Mutating a minibinder against BolA

The target is the DNA-binding transcriptional regulator BolA: MTVEQTIESRLVEGFSPLFLQVENESHMHSVPPNSETHFKVTLVSDGFEGVRKVARHQKVYAALAAELEGPVHALALHTYTPEEWQQRQESAPDSPDCLGGSKRESQS

The starting binder, our first reference, is: QNLFNMKFRKATKKELLELYEQVEPSDRPYIERAIKSTNVLMAPIPGGYAIFDAEEDESHAVRLRRQ

This is the structural model for those sequences.
Amino acid sequence: MTVEQTIESRLVEGFSPLFLQVENESHMHSVPPNSETHFKVTLVSDGFEGVRKVARHQKVYAALAAELEGPVHALALHTYTPEEWQQRQESAPDSPDCLGGSKRESQS
Amino acid sequence: QNLFNMKFRKATKKELLELYEQVEPSDRPYIERAIKSTNVLMAPIPGGYAIFDAEEDESHAVRLRRQ
């Protein structure tokens, strides 16, 4: 249905996550209202145990190849084992500010 | 199904600077973060690249601008 729901479905199917958050961050970019082009994904899975972080990201991008080829323009990805997730107090880092020069230019 | 191999490998500064010029201006902050790092891997994806930064424990997929 929505791009967000499609990404969620792909990742649930592929990784059986303990925790999954798919955030539409399109509003942080110079795009039309209600766009679904920029996402932040936080994915926590037992399947990442003993898997190097770069390899986890490789697997996720392979699972989302159709969305990356189609509607998604940019995607920030964070992956964790359940243990790593607890160590971070169950939060992911913020995305960088991606302003199109509209109203907030003070930061850089 | 096509076998698609998105293998990450060390990104050079030249590659990151070229990518910076090829993405939408509003997406350039993803690349700027990577240029400031010295431990960055890069992989082709459909329509663009994924950039993995071990120091930030994250990666970013970005699409190349058409035209």

All structures and binding outcomes here are computed predictions, with none measured in an experiment.

Does L3W reduce the binder's affinity for the target? Yes, predicted affinity decreases, and the reference stands. In a binder loop, L3 has no lasting contact, whereas W3 lies against target Y61, A65, L68 and E69 and hydrogen-bonds to E69. Binder D27 also gains a hydrogen bond to target H73, but binder M6, F8 and Y30 lose their respective contacts with target A62, Y61 and A74. Those losses may outweigh the gains in this setting.

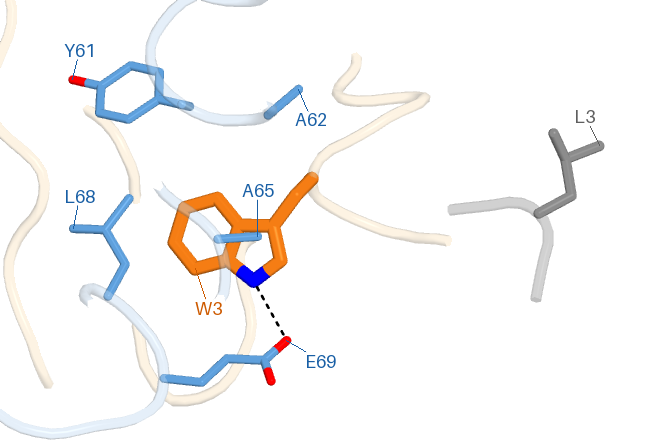
L3W beside target Y61, A62, A65, L68 and E69, with the old binder overlaid on the new pose, the old side chain gray, the new one orange and target residues blue. These views use one predicted model apiece and draw its polar contacts as dashes; the description keeps to bonds found in a majority of the models.

Is the pair R33K and S59F bad news for binding? Yes, the prediction is very bad news, and both are dropped. In the binder's third strand, S59 hydrogen-bonds to target H57 and Y61 and pairs backbones with L77, while R33, in its second helix, rests on target P96. The variant cannot be placed reliably on the target. A phenyl ring probably fits poorly where a small hydroxyl served, though R33K may share the blame.

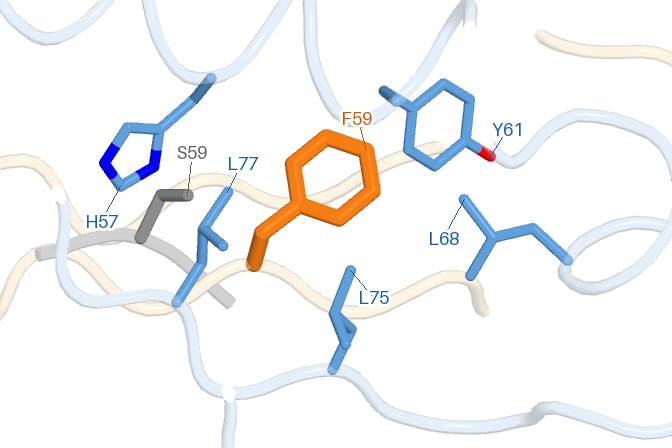
S59F with target H57, Y61, L68, L75 and L77.

Is L3W with H60I an upgrade over the reference? Yes, it is a large predicted upgrade, and this variant becomes the reference. On the binder's third strand, H60 touched only target A76, while I60 covers A74, L75 and A76. Binder W3 makes its earlier contacts and adds target A62. Binder P29 also reaches target P96, and binder R33 bonds to the backbone of target D94. Since L3W alone hurt, H60I makes the difference, plausibly because isoleucine favors strands and suits this nonpolar patch.

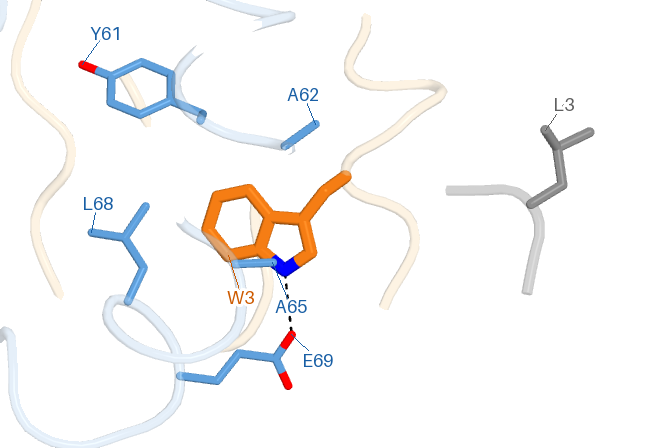
L3W with target Y61, A62, A65, L68 and E69, the old binder overlaid on the new pose.

Is this binder improved by W3L and L19V? It appears not; predicted binding hardly changes, so neither is kept. Leucine gives up all the contacts of binder W3, and position 19, in the first helix, has no stable contact either way. Binder L41 regains target V54 as binder F4 loses target A62. The tryptophan seems dispensable here, unless L19V masks its loss.

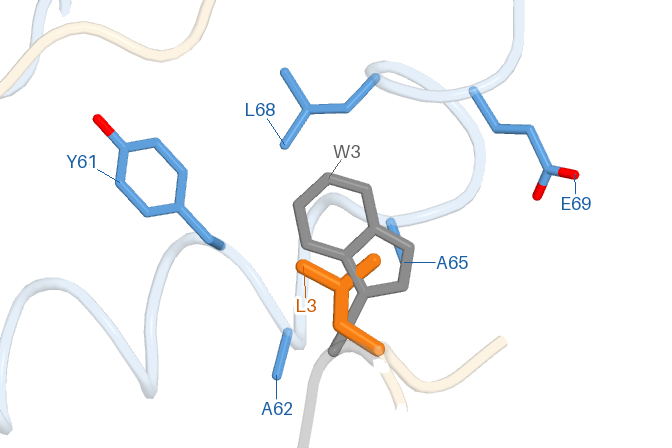
W3L with target Y61, A62, A65, L68 and E69.

Do E58I and R63Y together raise binding? They don't; they sharply lower it in the prediction, and are discarded. Both sit in the binder's third strand, where position 58 touches target H78 before and after. Binder R63 hydrogen-bonds to the backbones of target L68, G70 and V72 and pairs backbones with H73, but of these bonds tyrosine keeps only the one to L68. That loss is the likelier cause, since arginine can donate to several carbonyls at once and a single hydroxyl cannot match it.

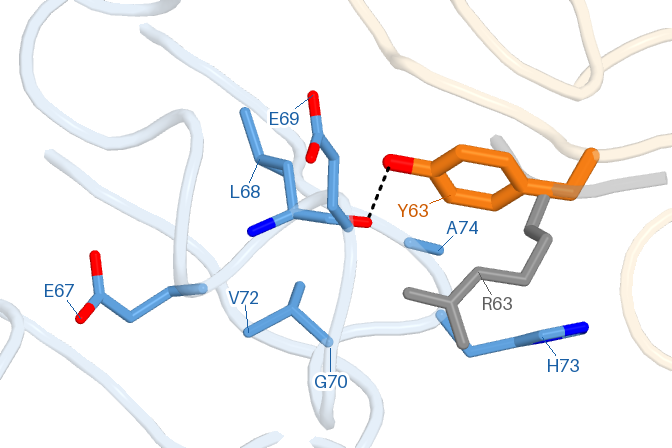
R63Y with target L68, E69, G70, V72 and H73.

Will the target be bound less tightly after D57G? No, more tightly, by prediction, so D57G joins L3W and H60I in the reference. In the binder's third strand, D57 formed a salt bridge with target K53, whereas glycine only grazes target K53 and H57. The contacts do not explain the gain, though exposed salt bridges are often worth little because water competes for both charges.

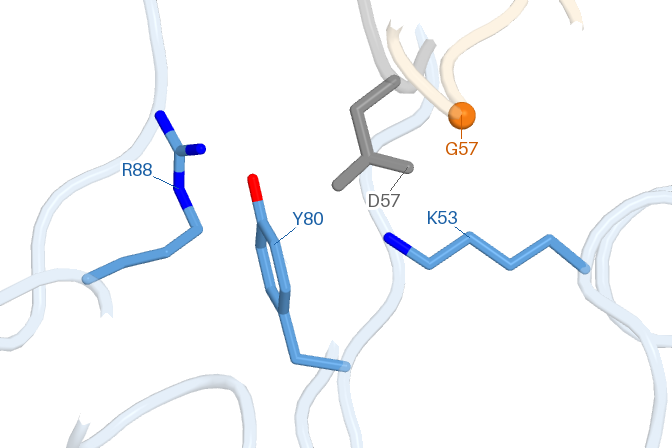
D57G with target K53, Y80 and R88.

Do I60L and R63I reduce affinity? Yes, computed affinity falls steeply, and the reference is unchanged. Binder L60 keeps target A76 but lets go of A74 and L75. Binder I63 still pairs with target H73, yet its hydrocarbon side chain cannot bond to the backbones of L68, G70 and V72. Binder D27 and Y30 also lose hydrogen bonds to target H29, although binder S26 gains one. Either mutation could be responsible, as each thins the third strand's contacts.

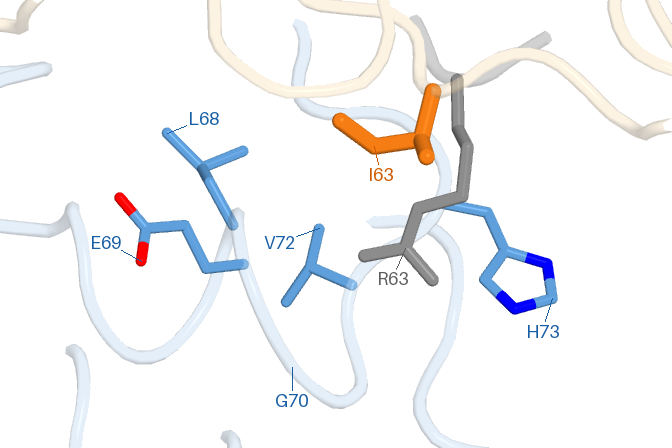
R63I with target L68, E69, G70, V72 and H73.

May I ask whether R28K is bad news for binding? It is predicted to be neither good nor bad, and is not adopted. Neither arginine nor lysine at this spot in the binder's second helix makes a lasting target contact, and the positive charge is preserved.

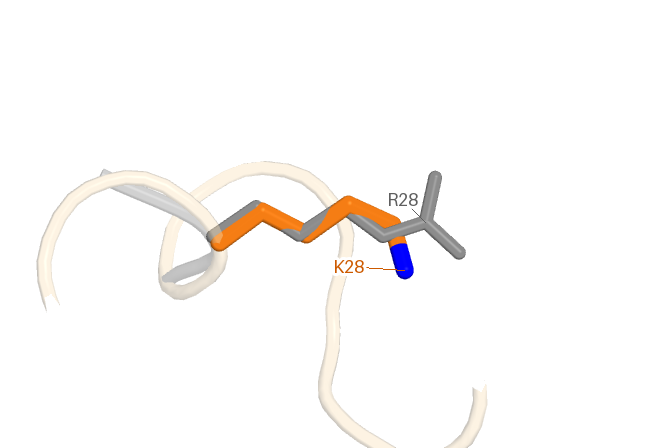
R28K, with no target residue near enough to draw.

Is A61L an upgrade over the reference? No, it is a predicted downgrade, so alanine stays. In the binder's third strand, A61 pairs backbones with target L75, and both touches target Y61 and hydrogen-bonds to it through its own backbone. Leucine reaches target L68 but loses the bond to Y61, while binder S59 and I60 lose packing against target Y61 and A74, respectively. The extra bulk seems to disturb the neighbors' fit.

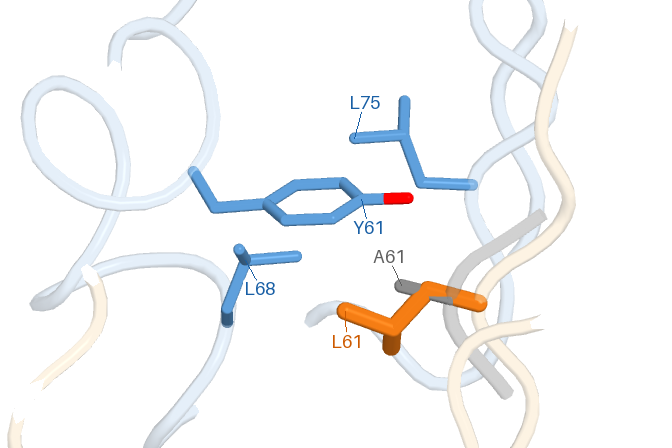
A61L with target Y61, L68 and L75.

Is the binder improved by A61V? It appears not; modelled binding worsens greatly, and the mutation is rejected. Valine keeps the pairing with target L75 but loses the hydrogen bond to Y61 without reaching L68. Binder W3, M6 and I60 lose touch with target A62, Q58 and A74, respectively. Branching right beside the backbone may be especially awkward in this space.

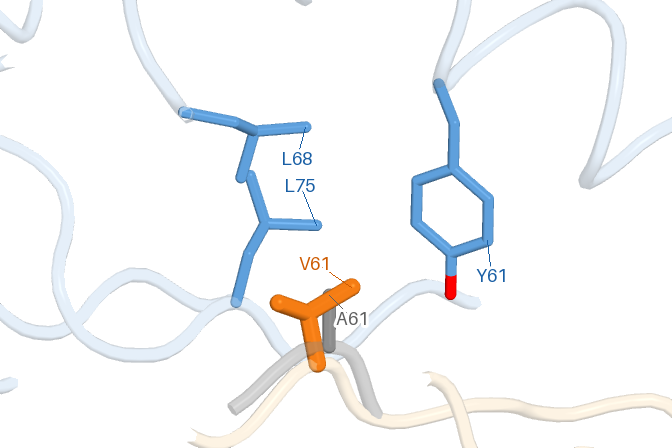
A61V with target Y61, L68 and L75.

Can W3L with F52Y be said to raise binding? No, the pair lowers predicted binding and is set aside. In the binder's second strand, Y52 touches target K53, V54 and H57 just as F52 did. Binder L3, however, forfeits the tryptophan's hold on the target helix from Y61 to E69, and binder D27 loses its bond to target H29. The contacts point toward W3L, although that mutation was tolerated alongside L19V in an earlier reference.

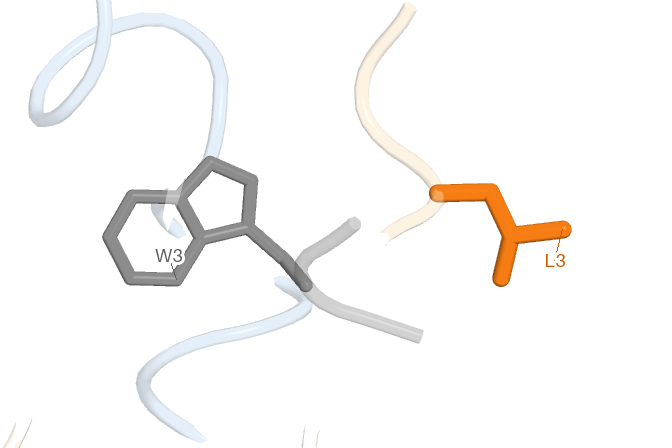
W3L, with the old binder overlaid on the new pose and no target residue near enough to draw.

Will the target be held less tightly after F8V and F52E? Yes, a looser hold is predicted, and both phenylalanines stay. In the binder's loop, V8 keeps target V54 but no longer reaches Q58. Binder E52 gains a hydrogen bond to target H57 but stops packing against K53. Farther off, binder Y30 and R33 lose target P96. Losing aromatic surface is a plausible cause, but the two mutations cannot be separated.

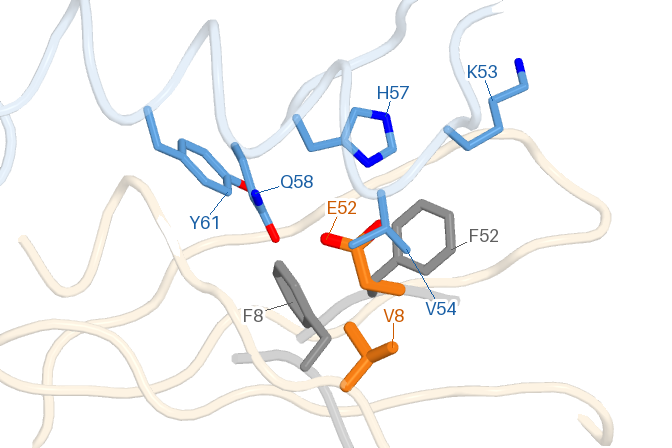
F8V and F52E with target K53, V54, H57, Q58 and Y61.

Do E56D and A61Q reduce affinity? Yes, it is expected to decrease, so the reference holds. Binder loop position 56 only brushes target K53 with either acid. Binder Q61 adds contact with target L68 and another hydrogen bond to the L75 backbone, but loses the bond to Y61, while binder W3 and M6 lose target A62 and Q58. This again suggests crowding at binder position 61, now from a polar side chain.

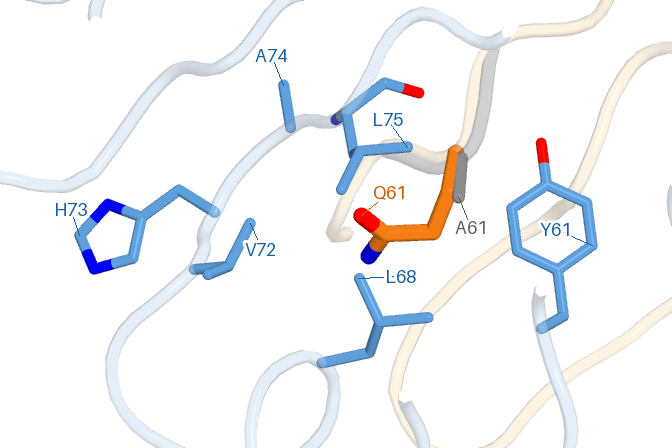
A61Q with target Y61, L68, V72, H73, A74 and L75.

Are W3G and E56W bad news for binding? Yes, the prediction is unfavorable, and neither is carried forward. Binder G3 loses everything the tryptophan touched, and W56 trades a faint contact with target K53 for nothing stable. Binder F8 regains target Y61, apparently too little to compensate. Removing W3 is the more visible loss, though E56W may contribute.

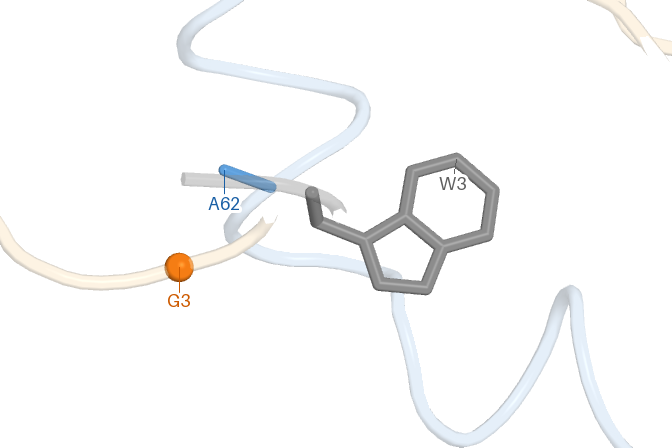
W3G with target A62, the old binder overlaid on the new pose.

Is A61W an upgrade for binding? No, it is a computed downgrade and is not kept. Binder W61 retains alanine's hydrogen bonds and spreads onto target L68, V72, H73 and A74. Meanwhile, binder W3 loses target Y61 and E69, including its hydrogen bond. The two large rings may compete for room, so a richer set of contacts at one position costs contacts at another.

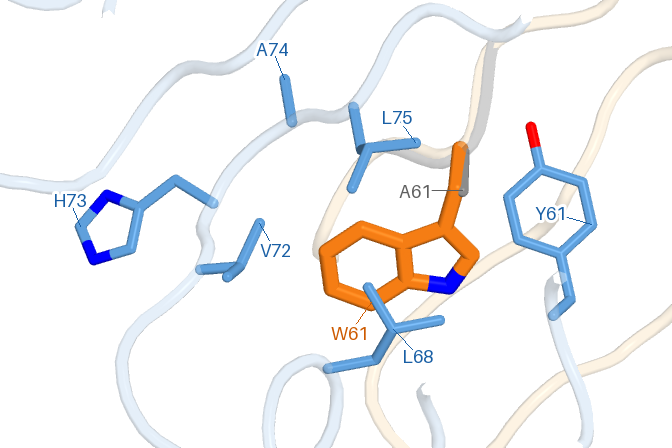
A61W with target Y61, L68, V72, H73, A74 and L75.

Is the binder improved by F52Y alone? It appears not; predicted binding is about the same, and F52 remains. Either ring lies against target K53, V54 and H57, and the added hydroxyl makes no new bond to the target. Binder M6 loses its packing against target Q58 at no evident cost. This result suggests that W3L drove the decline when the two mutations were combined.

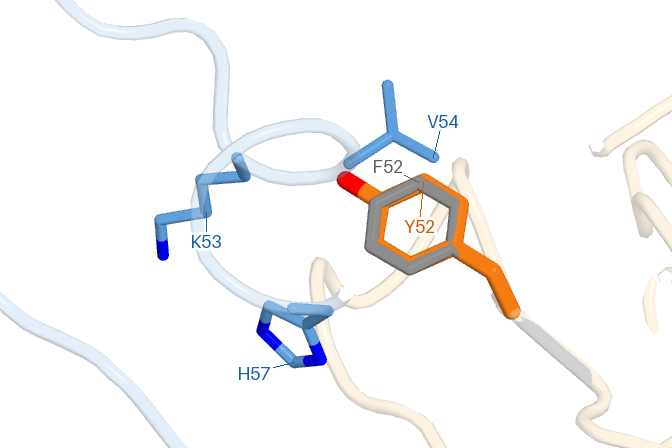
F52Y with target K53, V54 and H57.

The best design overall carries L3W, D57G and H60I, and is predicted to bind far better than the start, with a confidently modelled interface: QNWFNMKFRKATKKELLELYEQVEPSDRPYIERAIKSTNVLMAPIPGGYAIFDAEEGESIAVRLRRQ

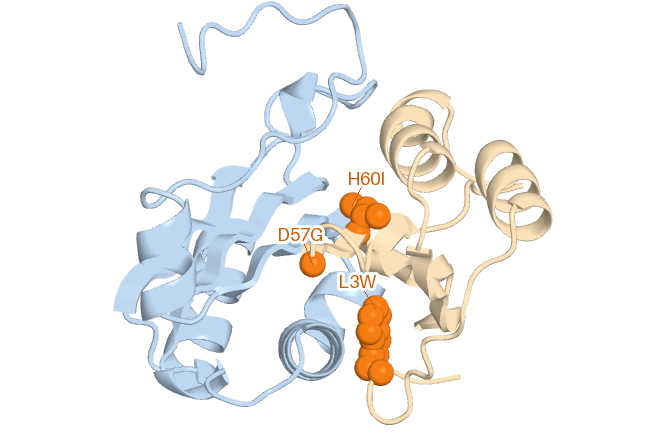
The final complex, with the target pale blue, the binder pale orange and the side chains changed from the start shown as orange spheres.

The predictions favor a binder whose third strand pairs with BolA's backbone, through binder S59, A61 and R63 opposite target L77, L75 and H73. Along that binder strand they favor isoleucine at 60 to cover target A74 through A76, and alanine at 61, where every larger residue tried fared worse. Glycine is preferred to aspartate at binder position 57, despite the lost salt bridge. A small hydroxyl at binder position 59 and arginine's several hydrogen-bond donors at 63 also look important, although both were changed only in double mutants.

Around the strand, the predictions favor an aromatic ring at binder position 52, either phenylalanine or tyrosine, against target K53, V54 and H57, and possibly phenylalanine at binder position 8. Binder W3 appears useful against the target helix in the final design, though it hurt when added alone to the start. The binder's second helix supplies further contacts to target H29 and P96, whose worth is not tested separately. The changes to avoid are added bulk at binder position 61 and probably 59, the loss of arginine at 63, and new contacts that come at their neighbors' expense.